# Mutating a minibinder against a Bifidobacterium DUF4192 protein

The target was a DUF4192 domain-containing protein from Bifidobacterium.

Target sequence: MTTTVGLRPLSGDYADEDKLRSMKVDERTMDMARETFRRSRRREGVPDADRSWFGEPLREWARLLEGRSDDLDRAVMIRLCVGMGEVMSMRDAMLMAVLAKVEQERLLVLATEPHDKDSGRLVYETLRDGFENPASRPDTERCQRGIDALARMVCLVPAGYSVQPLTTLAYLLWWVGRDEQSLACAIRALLLDDGCTMASIIAGSIARGVFPAWVHGRERE

Starting binder: MEKEKKILYKLYKEAEEKGVKISFLDFVFLIYKLGLEEALKKMKKILDKYGSKPISIKELIEELEK

All structures and binding effects here were computed, and would need experiments to confirm them.

## Glu16Ala

Glu16Ala was expected to weaken the complex. In the binder's first helix, Glu16 had rested against the target's His115 and hydrogen-bonded to it. Alanine, short and nonpolar, kept no lasting contact, which probably explained the loss. The starting design remained the incumbent, the best so far.

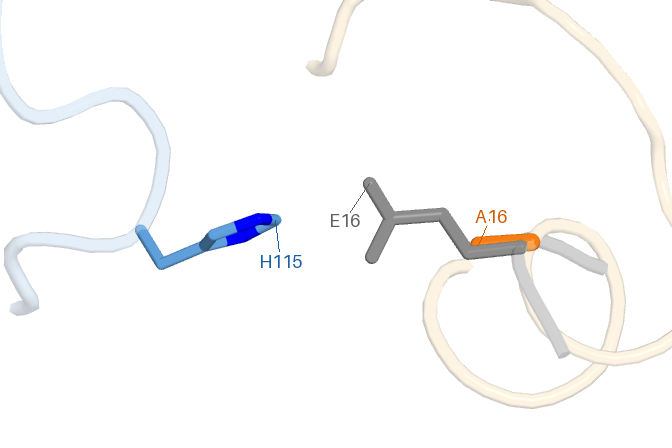
Glu16Ala, with the old side chain in gray, the new in orange and the target's His115 in blue. Throughout, dashed lines are the polar contacts of just the one model drawn; the discussion ignores those that don't recur across predictions.

## Leu25Ala

With Leu25Ala, the binder was predicted to bind worse. From the second helix, Leu25 had reached the target's Asp92, Leu95, Met96, Val123 and Leu127. Alanine met only Asp92, and a new backbone hydrogen bond there apparently could not repay the lost hydrophobic packing.

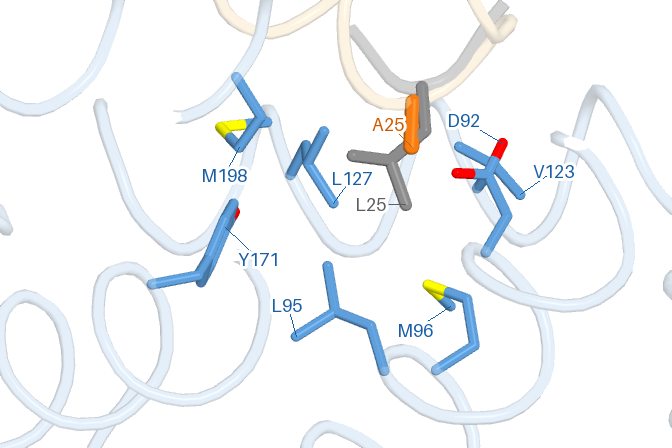
Leu25Ala among the target's Asp92, Leu95, Met96, Val123 and Leu127.

## Ile22Thr, Phe29Leu, Lys33Tyr and Ile57Leu

Predicted affinity for this mutant fell sharply. The binder's loop residue 22 let go of target Thr197, which residue 57 still touched. Leu29 exchanged the target's Trp174 for Met198, while Tyr33 gained a hydrogen bond to target Arg208. This mutant alone could not apportion the blame.

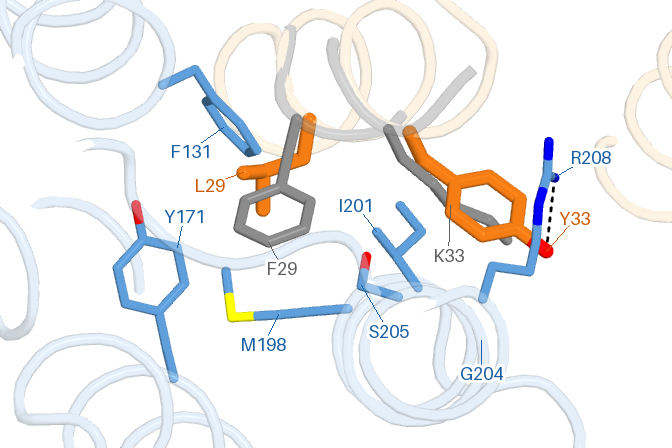
Phe29Leu and Lys33Tyr near the target's Phe131, Tyr171, Ile201 and Arg208.

## Glu16Ala, Lys21Asn, Leu34Ala and Ile61Pro

These mutations left a much weaker predicted binder. Of the four original residues, only Glu16 had made substantial target contact, with His115. The mutant could not be placed reliably, so its contacts were unknown. Proline, lacking a backbone amide hydrogen, may have disrupted the fourth helix.

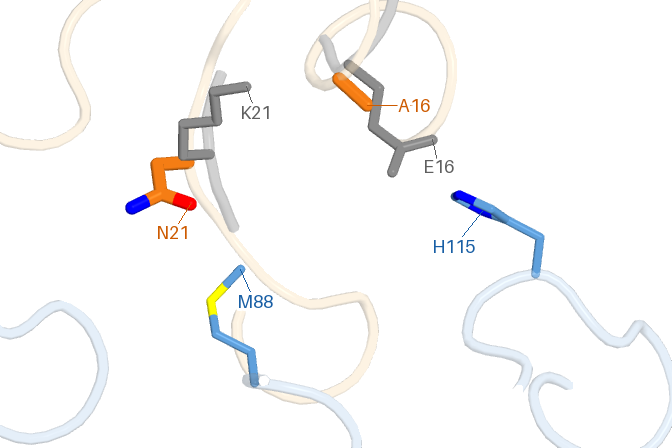
Lys21Asn and Glu16Ala with the target's Met88 and His115.

## Tyr32Arg

Modelled binding strength for Tyr32Arg seemed level with the incumbent's. Like tyrosine, arginine at this second-helix position hydrogen-bonded to the target's Tyr124 and lay against Arg128 and Phe131. It formed a salt bridge with target Glu132, but brought positive charge near Arg128, so attraction and repulsion may have cancelled.

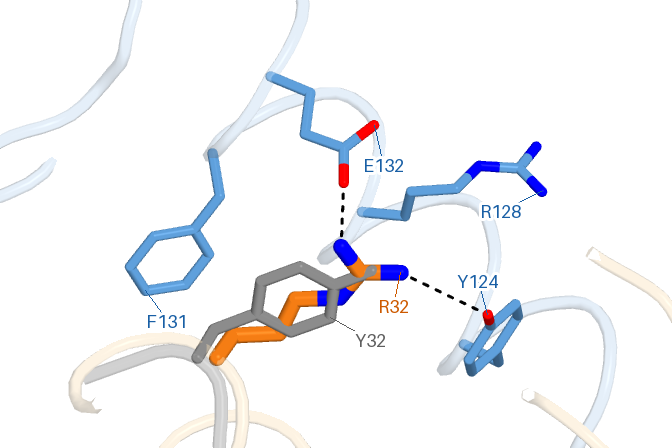
Tyr32Arg beside the target's Tyr124, Arg128, Phe131 and Glu132.

## Ile61Leu

Ile61Leu was likely a setback for predicted binding. This fourth-helix side chain went from grazing the target's Thr197 to grazing Ser200 and Ile201. Such faint contacts did not explain the decline.

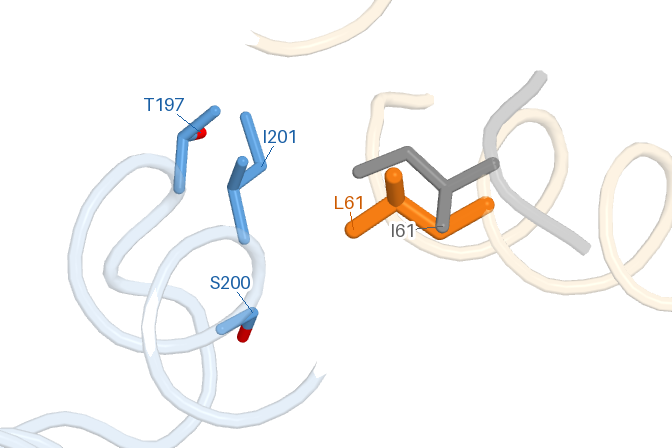
Ile61Leu near the target's Thr197, Ser200 and Ile201.

## Glu16Asp, Phe24Tyr, Leu25Val and Leu34Met

Together, these mutations were expected to weaken the complex greatly. Asp16 kept the hydrogen bond to target His115, but the second helix lost packing: Tyr24 no longer met target Tyr124, Val25 missed target Leu95 and Leu127, and Met34 had no stable partner. Shortening residue 25 echoed Leu25Ala, though its share was not isolated.

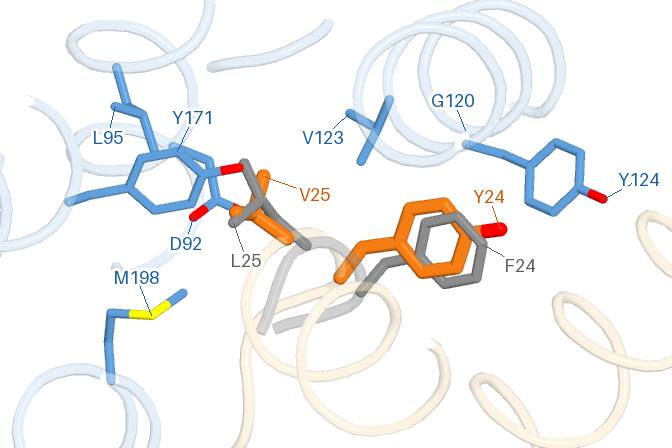
Leu25Val and Phe24Tyr with the target's Asp92, Leu95, Gly120, Val123 and Tyr124.

## Leu8Arg, Lys21Phe, Ile22Thr and Leu25Met

With these four changes, the binder was predicted to bind far worse. Leu8 had leaned on target Tyr124, Ile22 on target Thr197, and Leu25 on the hydrophobic pocket around target Met96. Making the first two charged or polar may have hurt, but no dependable bound structure emerged to support an explanation.

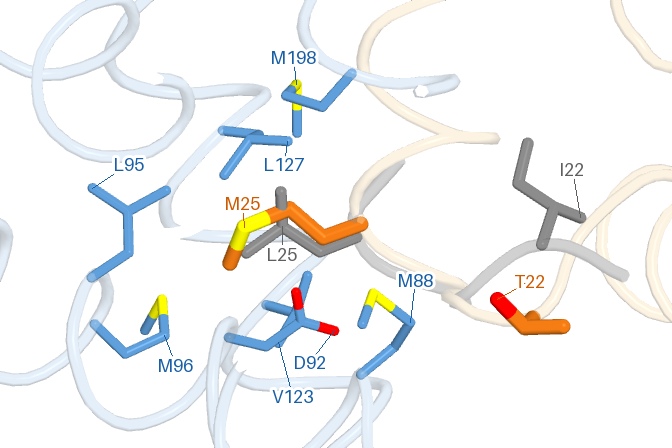
Leu25Met and Ile22Thr with the target's Met88, Asp92, Met96 and Leu127.

## Glu65Asp

Predicted affinity for Glu65Asp went down. Glu65, in the fourth helix, had formed a salt bridge with the target's Arg208. Aspartate, equally charged but one methylene shorter, lost that bridge, suggesting that reach mattered in this design.

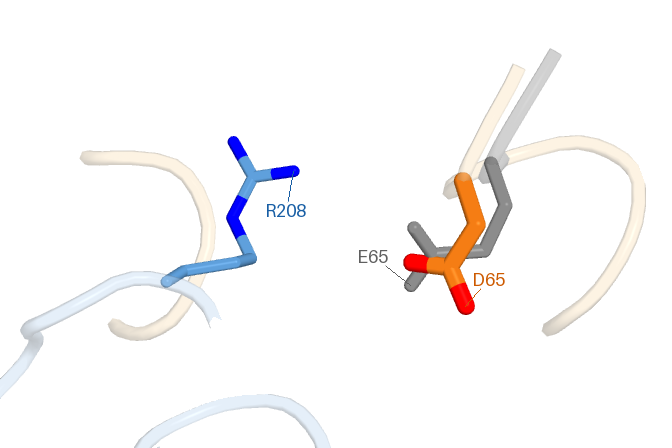
Glu65Asp and the target's Arg208.

## Lys33Tyr

Lys33Tyr alone left a much weaker predicted binder. Both side chains lay against the target's Gly204, Ser205 and Arg208. Nearby on the second helix, however, Phe29 lost target Leu127 and Tyr32 lost its hydrogen bond to target Tyr124. The rigid ring may have shifted the helix, and could account for much of the earlier loss in the mutant containing it.

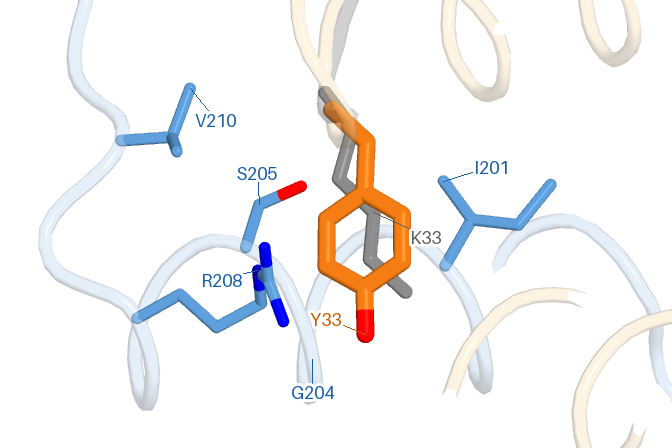
Lys33Tyr beside the target's Gly204, Ser205 and Arg208.

## Lys21Phe, Asp26Ser, Phe29Trp and Leu34Gly

Computed binding strength for this mutant seemed far below the incumbent's. Asp26 had formed a salt bridge with target Arg91, and Phe29 had nestled among the target's Phe131, Tyr171 and Trp174. Lost charge, an oversized ring and a helix-loosening glycine were all plausible causes, but the mutant's placement was too uncertain to tell.

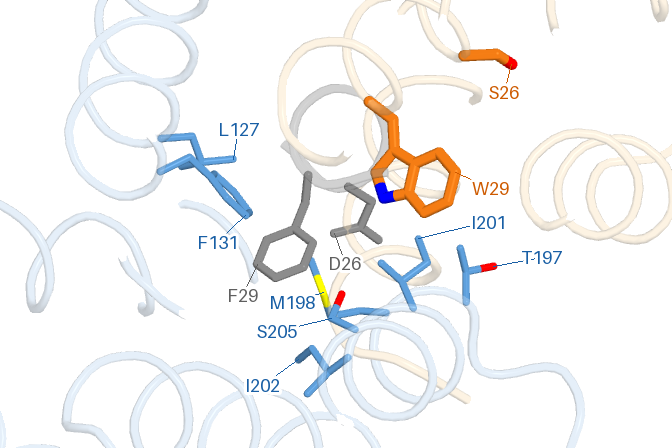
Phe29Trp and Asp26Ser, overlaid on the incumbent's pose, with the target's Phe131, Thr197, Met198 and Ile201.

## Tyr32Ile

Tyr32Ile was likely a wash for predicted binding. Isoleucine gave up hydrogen bonds to the target's Tyr124 and Glu132, but fitted against Tyr124, Leu127, Arg128 and Phe131. Nonpolar packing apparently served about as well as tyrosine's polar contacts.

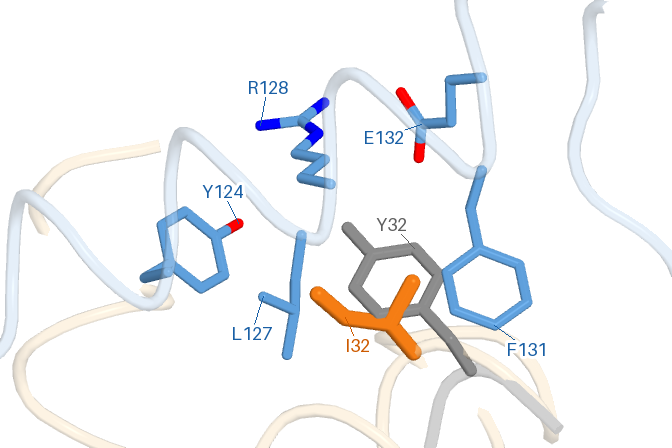
Tyr32Ile among the target's Tyr124, Leu127, Arg128, Phe131 and Glu132.

## Lys33Gln

Lys33Gln was expected to strengthen the complex. Lysine had held a positive charge beside the target's Arg208. Neutral glutamine hydrogen-bonded to that arginine, kept target Ser205 and reached Phe131 and Ile201. A flexible polar chain probably suited this spot by easing repulsion without tyrosine's bulk. The mutant became the incumbent, carrying Gln33 forward.

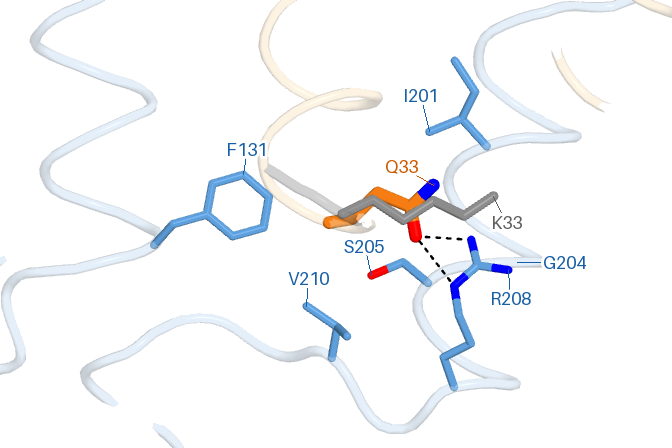
Lys33Gln with the target's Phe131, Ile201, Ser205 and Arg208.

## Lys5Phe, Leu25Phe, Leu34Phe and Asp48Glu

With these mutations added, the binder was predicted to bind better. In the first helix, Lys5 had touched only target Tyr124, whereas Phe5 also covered the target's Lys117, Gly120 and Arg121. Phe25 retained all of leucine's partners and added the target's Leu99, Tyr171 and Met198. Residue 34 stayed against target Arg208, and residue 48, in the third helix, stayed out of the interface.

Broader packing at positions 5 and 25 was the likeliest explanation, although neither mutation was tested alone. All four passed into the new incumbent.

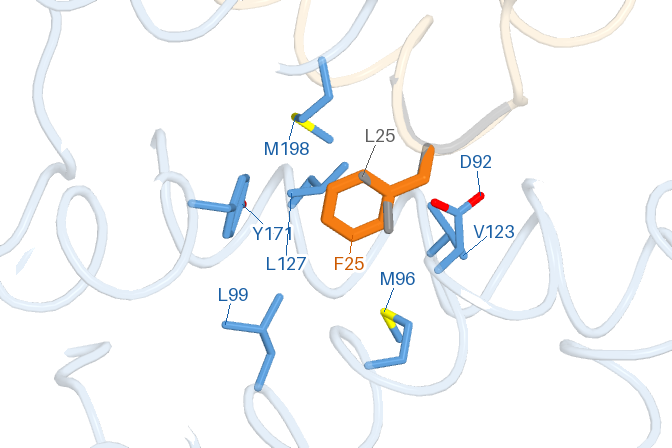
Leu25Phe among the target's Met96, Leu99, Val123, Leu127, Tyr171 and Met198.

## Phe29Leu, Leu30Met, Gln33Lys and Glu65Asp

Predicted affinity for this mutant stayed about the same. Leu29 lost the target's Trp174, Ile201 and Ile202 but gained Leu127, while Met30 kept target Ile201. Residue 33 traded its hydrogen bond, by now to target Ser205, for a backbone one to Arg208. This time Asp65 preserved the salt bridge to that arginine, perhaps sparing the earlier penalty. The contacts did not clearly explain why restoring lysine was tolerated, and the incumbent stood.

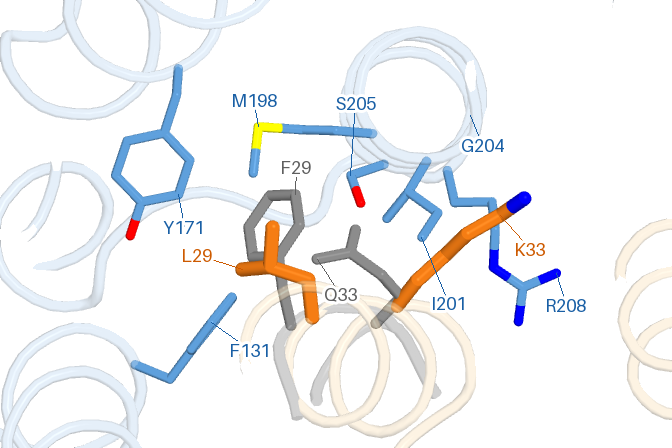
Phe29Leu and Gln33Lys near the target's Phe131, Tyr171, Ile201 and Arg208.

## Glu2Asp, Tyr32Met, Gln33Glu and Lys58Phe

These mutations left a roughly equal predicted binder. Asp2 kept a salt bridge to target Arg121, and Met32 kept tyrosine's packing without its hydrogen bond to target Glu132. Glu33 gained a salt bridge to target Arg208, while Phe58 gave up one to target Asp194. Gains and losses may have balanced, and none of the four was retained.

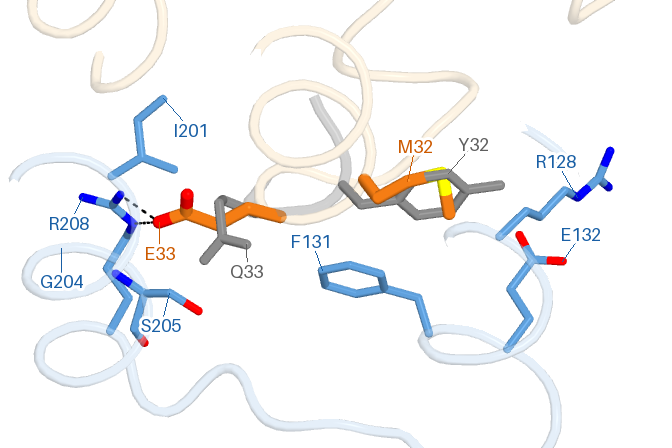
Gln33Glu and Tyr32Met with the target's Arg128, Phe131, Glu132, Ser205 and Arg208.

## The final design and what the target wants

The best design combined Lys5Phe, Leu25Phe, Lys33Gln, Leu34Phe and Asp48Glu. It was predicted to bind far better than the start, with a confidently modelled interface.

Final binder: MEKEFKILYKLYKEAEEKGVKISFFDFVFLIYQFGLEEALKKMKKILEKYGSKPISIKELIEELEK

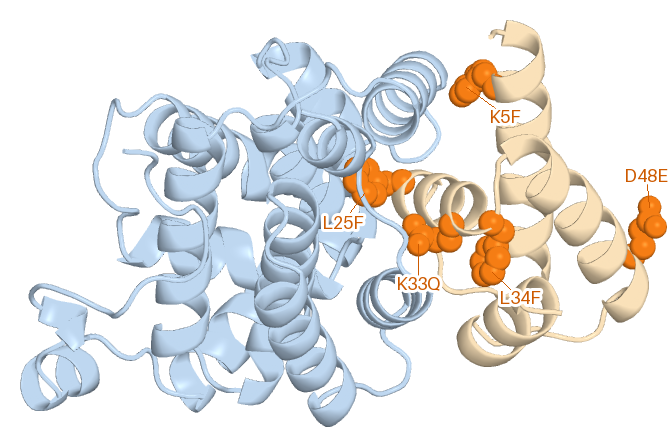
The final complex, with the target pale blue, the binder pale orange and side chains changed from the start as orange spheres.

The predictions favored a hydrophobic center on the binder's second helix: Phe24 against target Val123, a large side chain at 25 filling the pocket around target Met96, and Phe29 among the target's aromatic rings. Leucine at 29 was tolerated in one combination, and a ring at 5 extended the packing along the first helix.

Around that center, they favored polar groups able to reach their partners, pairing binder Glu16, Asp26 and Glu65 with target His115, Arg91 and Arg208, respectively, although Asp26 was never changed alone. Position 33 favored glutamine, with glutamate or lysine tolerated in combinations, while position 32 accepted varied side chains. The predictions argued against shrinking residue 25, removing the hydrogen bond at 16, placing tyrosine at 33, replacing Ile61 or breaking the salt bridge at 65.